# Designing a minibinder against a Mesorhizobium RES domain protein

The target is a RES domain-containing protein from an unclassified Mesorhizobium, and the sequence used may represent one domain of it.

Target sequence: MHVYRIEHPNHPDEGPWQTGAVYRYDANRREDACSAYDHPGPRCSGEAGTALSHIFRQDRSARESYVFGFRSKTQLVLWFSSKAGRQAMQEAGTATLRVYEVAPEHVAKGNRQVAFKRDAARPVATLNLATFKPAGEC

Starting binder, 84 residues: MDIKKLKLLFENFEKKVKKLHKSGSGSSNKRPFRKAYRKFKDKFEKIVDKYEEEFDDSDEVIELIEEGVKFVNKLRRRFRRRRR

Here is the predicted structure of the unmutated complex.
Amino acid sequence: MHVYRIEHPNHPDEGPWQTGAVYRYDANRREDACSAYDHPGPRCSGEAGTALSHIFRQDRSARESYVFGFRSKTQLVLWFSSKAGRQAMQEAGTATLRVYEVAPEHVAKGNRQVAFKRDAARPVATLNLATFKPAGEC
Amino acid sequence: MDIKKLKLLFENFEKKVKKLHKSGSGSSNKRPFRKAYRKFKDKFEKIVDKYEEEFDDSDEVIELIEEGVKFVNKLRRRFRRRRR
């Protein structure tokens, strides 16, 4: 299955919270878009009973093998709904959209996001966060 | 799949909000707007989740979702401000 992950273009283990890209998103999301922080984490009640919640409640070592992503561009846009905010993340050079192919057994699905084993995932595309078209490469 | 379902959902929600604005000229009654917003958001997310694999490659569907999420978030923010 495909999984969509916002990550540093040169440090794929670094997500948007680790790089600070989320702050660039929020500074540029404009008044009418939700903050990236207004969405539930894996342990909140909104994820109760999901495979995502289970991994992050009961197996602390599993957190080291998993990174966060989205099951679709749609799930991503529900979280990062501001195109201008996503454009600012992309333009800062600290985030891009990576598409991974990964077997479903290595994906822990939640209601608002997924976690997946990146070491078991194969990168298949790099997309621009604002347009979802192929990102430029060196 | 059904971009027609998303368009209809947005049209129905806009009509509902306009009707509530027309009948709720007293700005202190925010509960009907909050209820309508939650129902719209739940239906929107269910439609998107049901058809997500069919939506991912369509620029038109992504643009419609971005506009819809922007509209929903704009209303949510206005209701939060008025609630205070």

The site combines a hydrophobic patch, formed by target V77 and L78, with polar surroundings that include the basic R71, R86 and R112 and an acidic loop carrying E31 and D32. The binder meets it with its second and third helices. Every structure here is computed, and every binding outcome is deduced from those models without experimental measurement. Each candidate is made from the best design so far, the incumbent, and compared with it.

## 1. D56→Y

Binder D56, in the loop between helices 2 and 3, has no stable target contact. With tyrosine in its place, predicted binding is essentially unchanged, and the starting design remains the incumbent. Y56 rests against target S72, and its backbone hydrogen-bonds to target T74. These gains may be offset by the loss of the salt bridge between binder K70 and target D32.

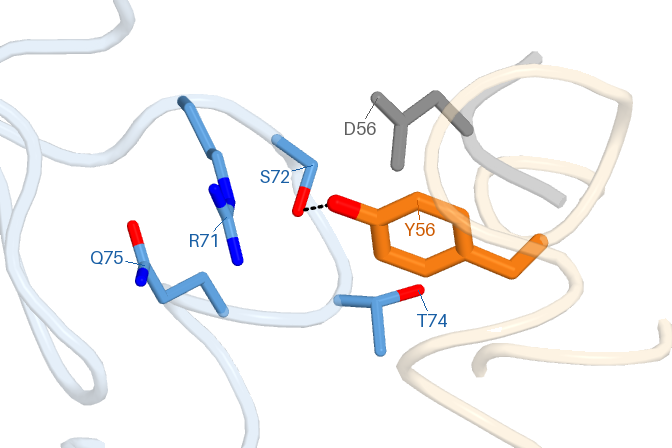
D56→Y near target R71, S72, T74 and Q75, with the old binder overlaid on the new pose, the old side chain gray, the new one orange and target residues blue. In every panel, a dashed line is a polar contact in that particular model; a bond that most other predictions lack is treated as absent in the text.

## 2. D57→N

The binder's next loop residue, D57, only grazes target K73. Changing it to asparagine improves predicted binding, and this candidate becomes the incumbent. N57 makes no lasting contact itself, but its neighbor D56 now lies against target K73 and hydrogen-bonds to target T74. Removing one charge from an acidic stretch may help the loop settle.

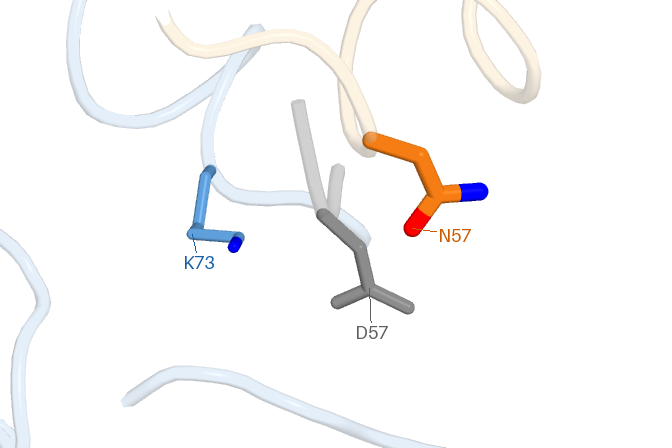
D57→N beside target K73.

## 3. E45→D and F55→D

On binder helix 2, E45 lightly touches target R112, and F55 brushes target T74. When both become aspartate, predicted binding is reduced, so neither edit is kept. D45 has no steady partner, while D55 only skims target H2, Y4, R71 and S72. Either the shorter reach at 45 or the lost aromatic ring at 55 could be responsible.

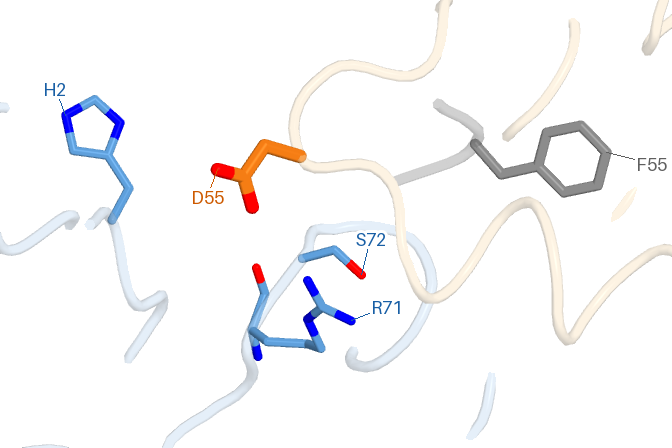
F55→D near target H2, R71 and S72, with the old binder overlaid on the new pose.

## 4. I65→V

This edit trims a carbon from binder I65, a helix 3 residue in marginal contact with target T74, V77 and L78. Predicted binding is reduced, and isoleucine stays. Valine nevertheless packs against target V77 and L78, so the contacts do not explain the decline.

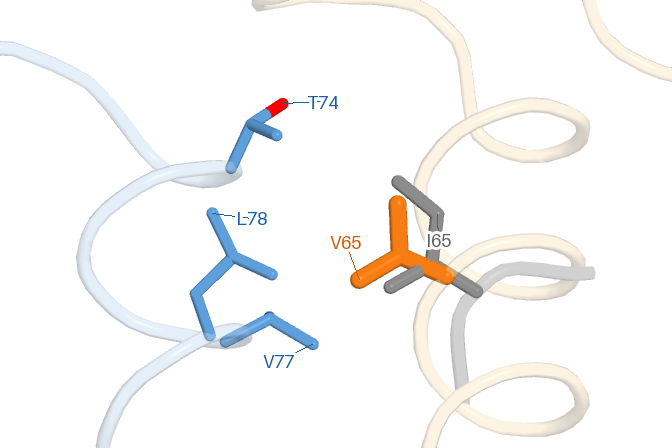
I65→V facing target T74, V77 and L78.

## 5. E52→D, D59→N, E66→R and N73→V

On binder helix 2, E52 forms a salt bridge with target R71 and a hydrogen bond with target S72. On helix 3, D59 and E66 pair with target K133 and R86 respectively, and N73 contacts target A33 and C34.

Together the edits greatly reduce predicted binding and are discarded. No reliable pose emerges, so new contacts cannot be assigned. Placing arginine opposite target R86 could cause repulsion, but no single edit can be blamed.

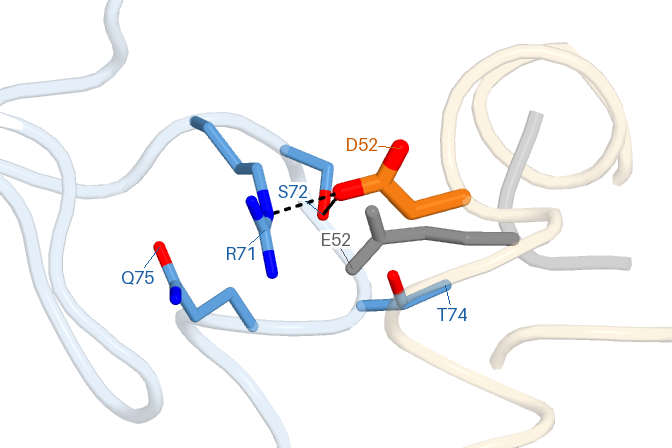
E52→D with target R71, S72, T74 and Q75.

## 6. D49→N and N73→A

Binder D49, on helix 2, forms a salt bridge with target R71, while binder N73 sits against target A33 and C34. Predicted binding is improved by this pair of edits, and both are carried forward.

The pose shifts. N49 hydrogen-bonds to target R71 and the backbone of target N111, and A73 meets target E31. Binder K41 also gains hydrogen bonds to target S81 and the backbone of target L78. An amide can both donate and accept hydrogen bonds, and a small alanine may permit a closer approach, but their contributions cannot be separated.

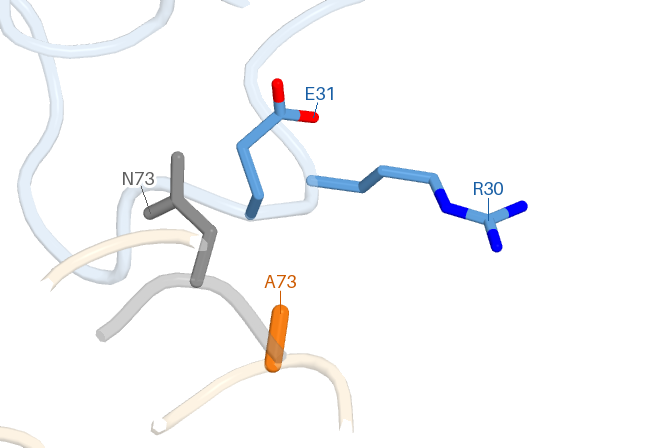
N73→A near target R30 and E31, with the old binder overlaid on the new pose.

## 7. D59→E

Binder D59, early in helix 3, has no persistent target contact in the incumbent. Lengthening it to glutamate sharply reduces predicted binding, and aspartate is retained. E59 reaches target K133 to form a salt bridge, but the pose moves, and hydrogen bonds from binder K41 to target S81 and from the binder F55 backbone to target T74 disappear. The new ion pair may come at the expense of the wider fit.

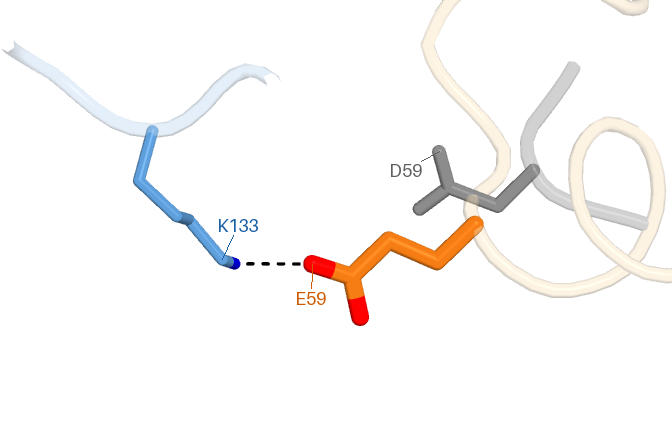
D59→E beside target K133.

## 8. D56→E

Binder D56 now lies against target R71 and S72, forming a salt bridge with the first and a hydrogen bond with the second. Glutamate here reduces predicted binding and is not adopted. E56 keeps the salt bridge and bonds to target S72 and T74 through its backbone, but binder N49 and N57 lose hydrogen bonds to target R71 and T74 respectively. The extra methylene probably disturbs this polar network.

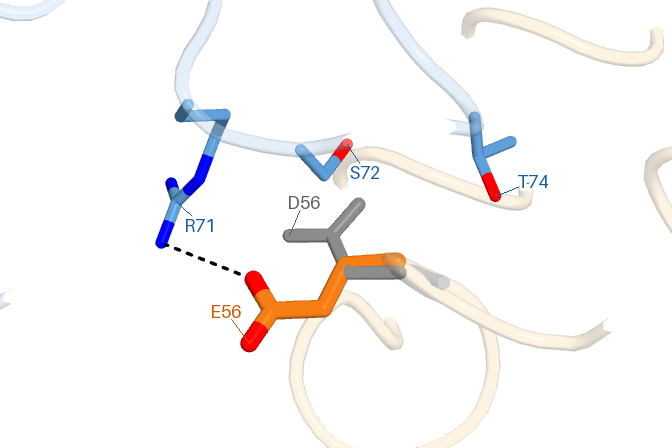
D56→E among target R71, S72 and T74.

## 9. V69→S

Binder V69, on helix 3, touches target E31, D32 and S81. Serine improves predicted binding, giving a new incumbent. S69 hydrogen-bonds to the backbone of target E31 and D32, and binder K70 gains contact with target E31. A small hydroxyl-bearing side chain plausibly suits this polar loop better than a branched hydrocarbon.

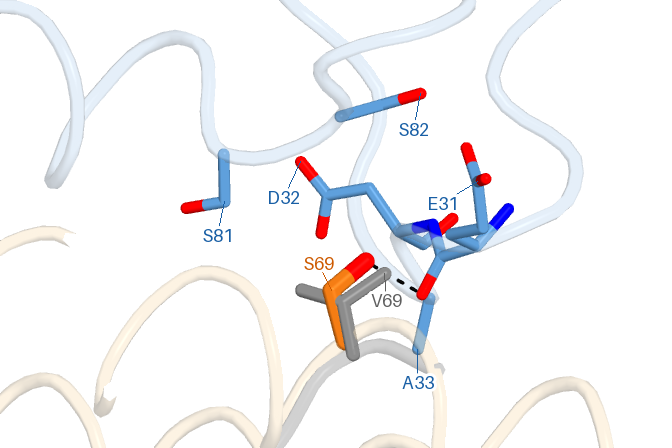
V69→S with target E31, D32, A33, S81 and S82.

## 10. F13→Y, N29→A, F44→L and E45→Y

Binder F13, in helix 1, and N29, in a loop, have no regular target contact. On helix 2, F44 grazes target L78, while E45 contacts target L78 and forms a salt bridge with target R112. The combination improves predicted binding, and all four edits enter the incumbent.

Y13 and A29 stay off the interface. L44 packs against target L78, and Y45 lies against target L78 and R112 while hydrogen-bonding to the backbone of that leucine. Binder R38 also gains contact with target Y37. Better coverage of the hydrophobic patch is a likely explanation, although no edit is tested alone.

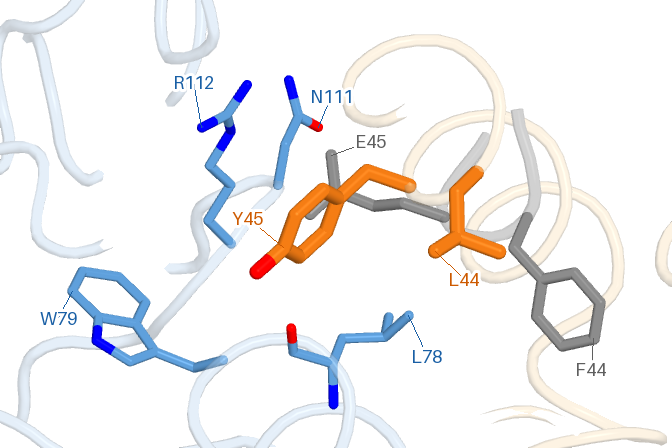
E45→Y and F44→L near target L78, W79, N111 and R112.

## 11. L44→M, F55→H, A73→L and K74→L

Binder L44 contacts target L78, the binder F55 backbone bonds to target T74, and binder A73 touches target E31. Binder K74 has no steady partner. With all four replaced, predicted binding is reduced, and the incumbent stands.

M44 still meets target L78, and L73 contacts target E31 and D32, but neither H55 nor L74 engages the target. Binder N49 loses its hydrogen bond to target R71. The lost bonds or the added bulk at 73 may account for the result.

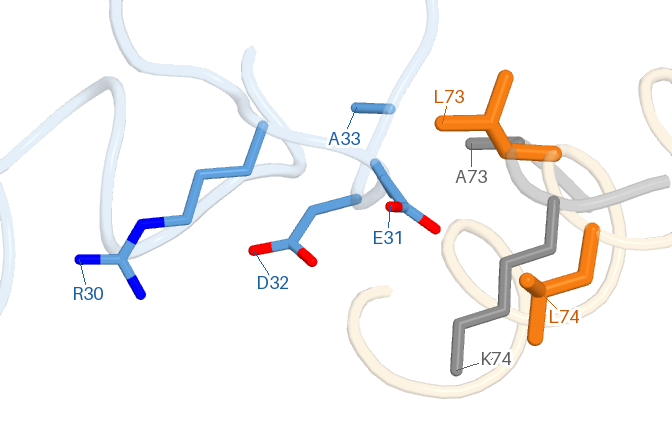
A73→L and K74→L beside target R30, E31, D32 and A33.

## 12. N57→L and S69→K

In the incumbent, binder N57 nestles against target S72 and K73, hydrogen-bonds to the latter's backbone, and uses its own backbone to bond to target T74. Binder S69 by now only brushes target S81. Predicted binding is strongly reduced by the two edits, and both are dropped.

L57 merely rests on target T74, while K69 reaches target S81 and bonds to the backbone of target L78. Binder K41 loses its own bond to that backbone, and binder D56 loses its salt bridge with target R71. Leucine may unsettle the loop, and lysine may displace an existing contact.

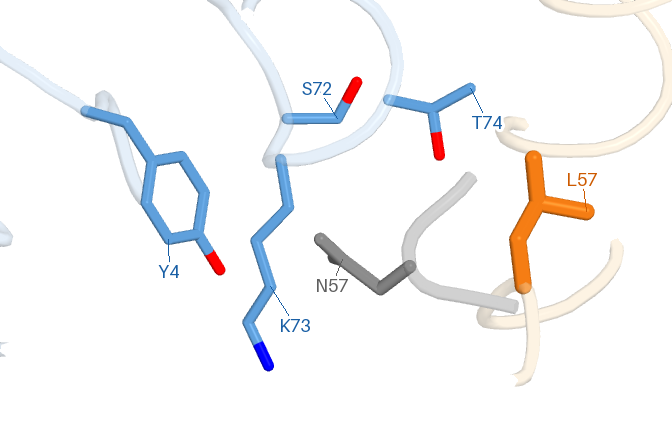
N57→L with target Y4, S72, K73 and T74.

## 13. K7→R

Binder K7 lies in helix 1 and has no consistent target contact. Arginine leaves predicted binding about the same, so the incumbent is kept. R7 also finds no partner, as expected of a conservative exchange outside the interface.

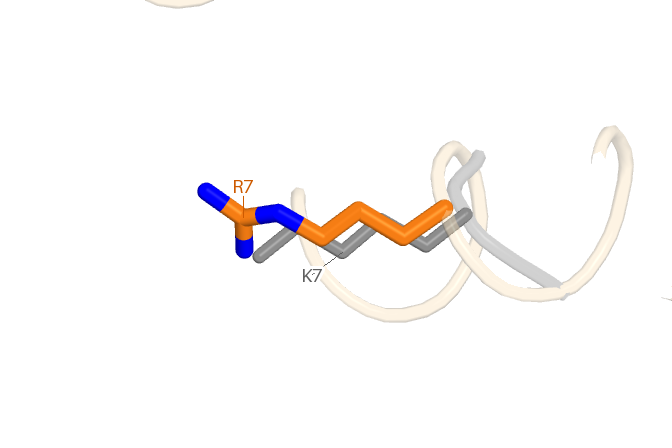
K7→R, with no target residue close enough to draw.

## 14. K7→R and Y37→H

The same edit at the noncontacting K7 is now paired with one at binder Y37, a helix 2 residue that hydrogen-bonds to target D38. This candidate shows reduced predicted binding and is set aside. H37 makes no stable contact, the pose shifts, and binder R38 leaves target Y37. Since K7→R alone is neutral, histidine is the probable cause, perhaps because it cannot reach as far as the tyrosine hydroxyl.

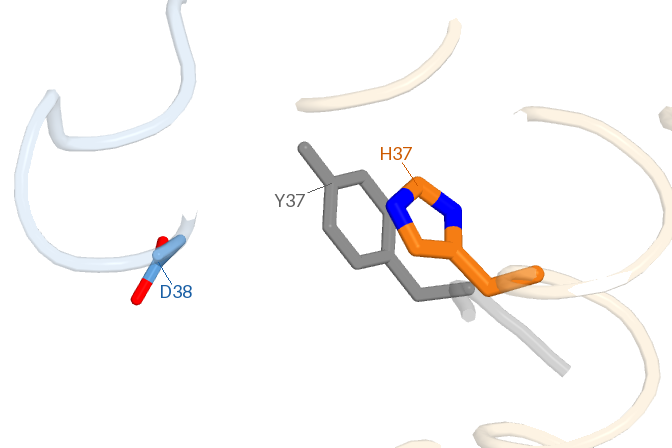
Binder Y37→H beside target D38.

## 15. D42→E

Binder D42, on helix 2, forms a salt bridge with target R112. Predicted binding is effectively unchanged with glutamate, and the edit is not carried forward. E42 makes only glancing contact with that arginine, which suggests that this salt bridge contributes little.

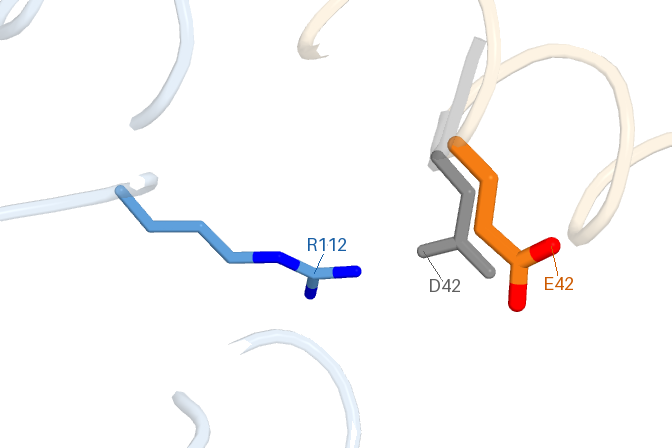
D42→E beside target R112.

## 16. N57→S and K74→R

Binder N57 engages target S72, K73 and T74, whereas binder K74 lacks a steady contact. Substituting serine and arginine reduces predicted binding, leaving the incumbent in place. R74 gains a salt bridge with target D32, but S57 disengages and the pose shifts. Serine may be too short to replace the amide, and the added ion pair apparently does not compensate.

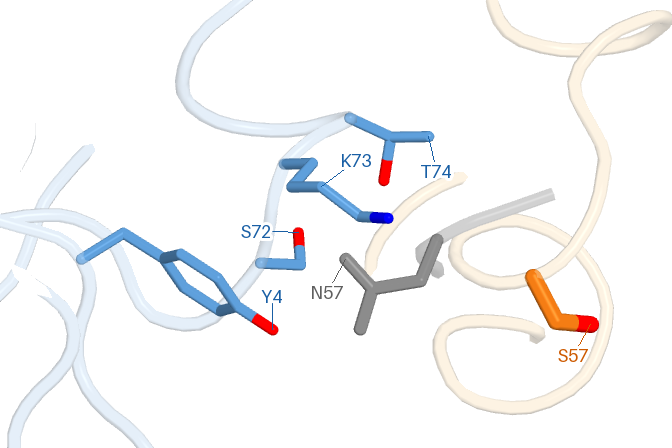
N57→S with target Y4, S72, K73 and T74.

## 17. D56→Y and N57→Y

Between them, binder D56 and N57 contact the target from R71 through T74. Converting both to tyrosine greatly reduces predicted binding, and the candidate is rejected. Neither ring holds a target contact, and binder N49 loses its bond to target R71. D56→Y is tolerated in the starting design, where the aspartate has no contacts to lose. Here the paired edits probably dismantle an established network.

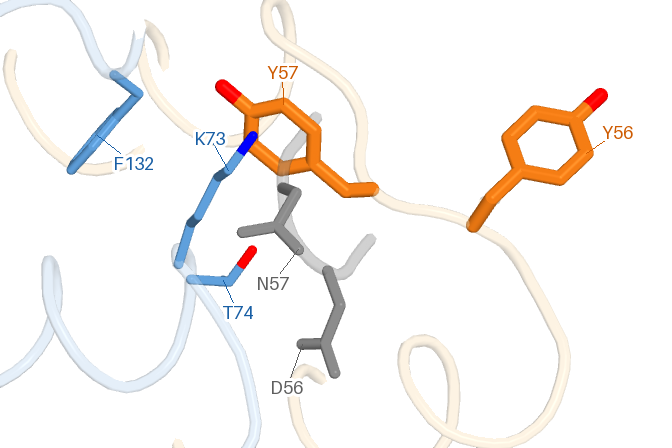
D56→Y and N57→Y near target K73, T74 and F132, with the old binder overlaid on the new pose.

## 18. M1→G and V72→T

Neither M1, at the binder's amino terminus, nor V72, in its third helix, maintains contact with the target. The edits leave predicted binding practically unchanged and are not retained. G1 and T72 likewise stay out of the interface, which may explain their lack of effect.

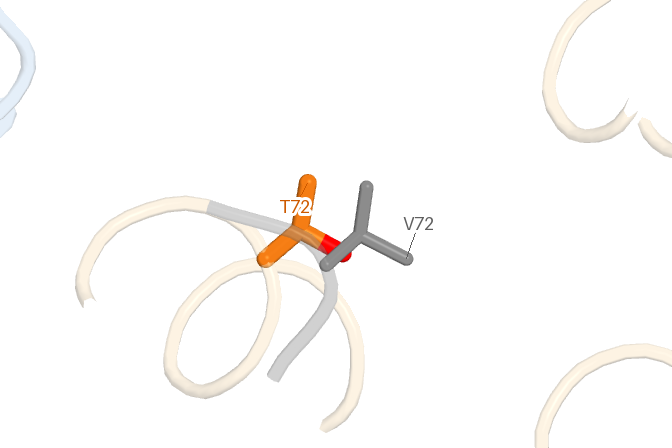
V72→T, with no target residue close enough to draw.

## The resulting design and the target's preferences

The best design is candidate 10, whose predicted binding is greatly improved over the start and whose interface is modelled with confidence. It carries F13→Y, N29→A, F44→L, E45→Y, D49→N, D57→N, V69→S and N73→A.

Final sequence: MDIKKLKLLFENYEKKVKKLHKSGSGSSAKRPFRKAYRKFKDKLYKIVNKYEEEFDNSDEVIELIEEGSKFVAKLRRRFRRRRR

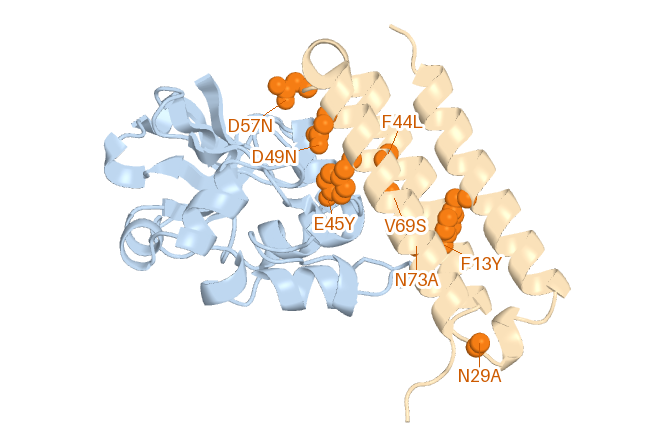
The final complex, with the target pale blue, the binder pale orange and side chains that differ from the start as orange spheres.

The predictions favor a hydrophobic center bordered by closely fitted polar groups. Binder L44, Y45, V48 and I65 cover target L78, while binder I62 and I65 cover target V77, with isoleucine preferred to valine at 65. Binder N49, E52, D56 and N57, together with the F55 backbone, hold the target segment from R71 to T74. There the models prefer a short acid at 56 and an amide at 57. Farther out, they favor tyrosine at binder 37 to reach target D38, and small residues at binder 69 and 73. Binder E66 and R80 complement target R86 and D32.

The predictions argue against lengthening the binder's acids at 56 and 59. On the less direct evidence of combined edits, they also discourage replacing F55 or N57, reversing the charge at 66, and adding bulk at 69 or 73. A new peripheral salt bridge is not favored when the hydrogen bonds around target T74 are lost with it.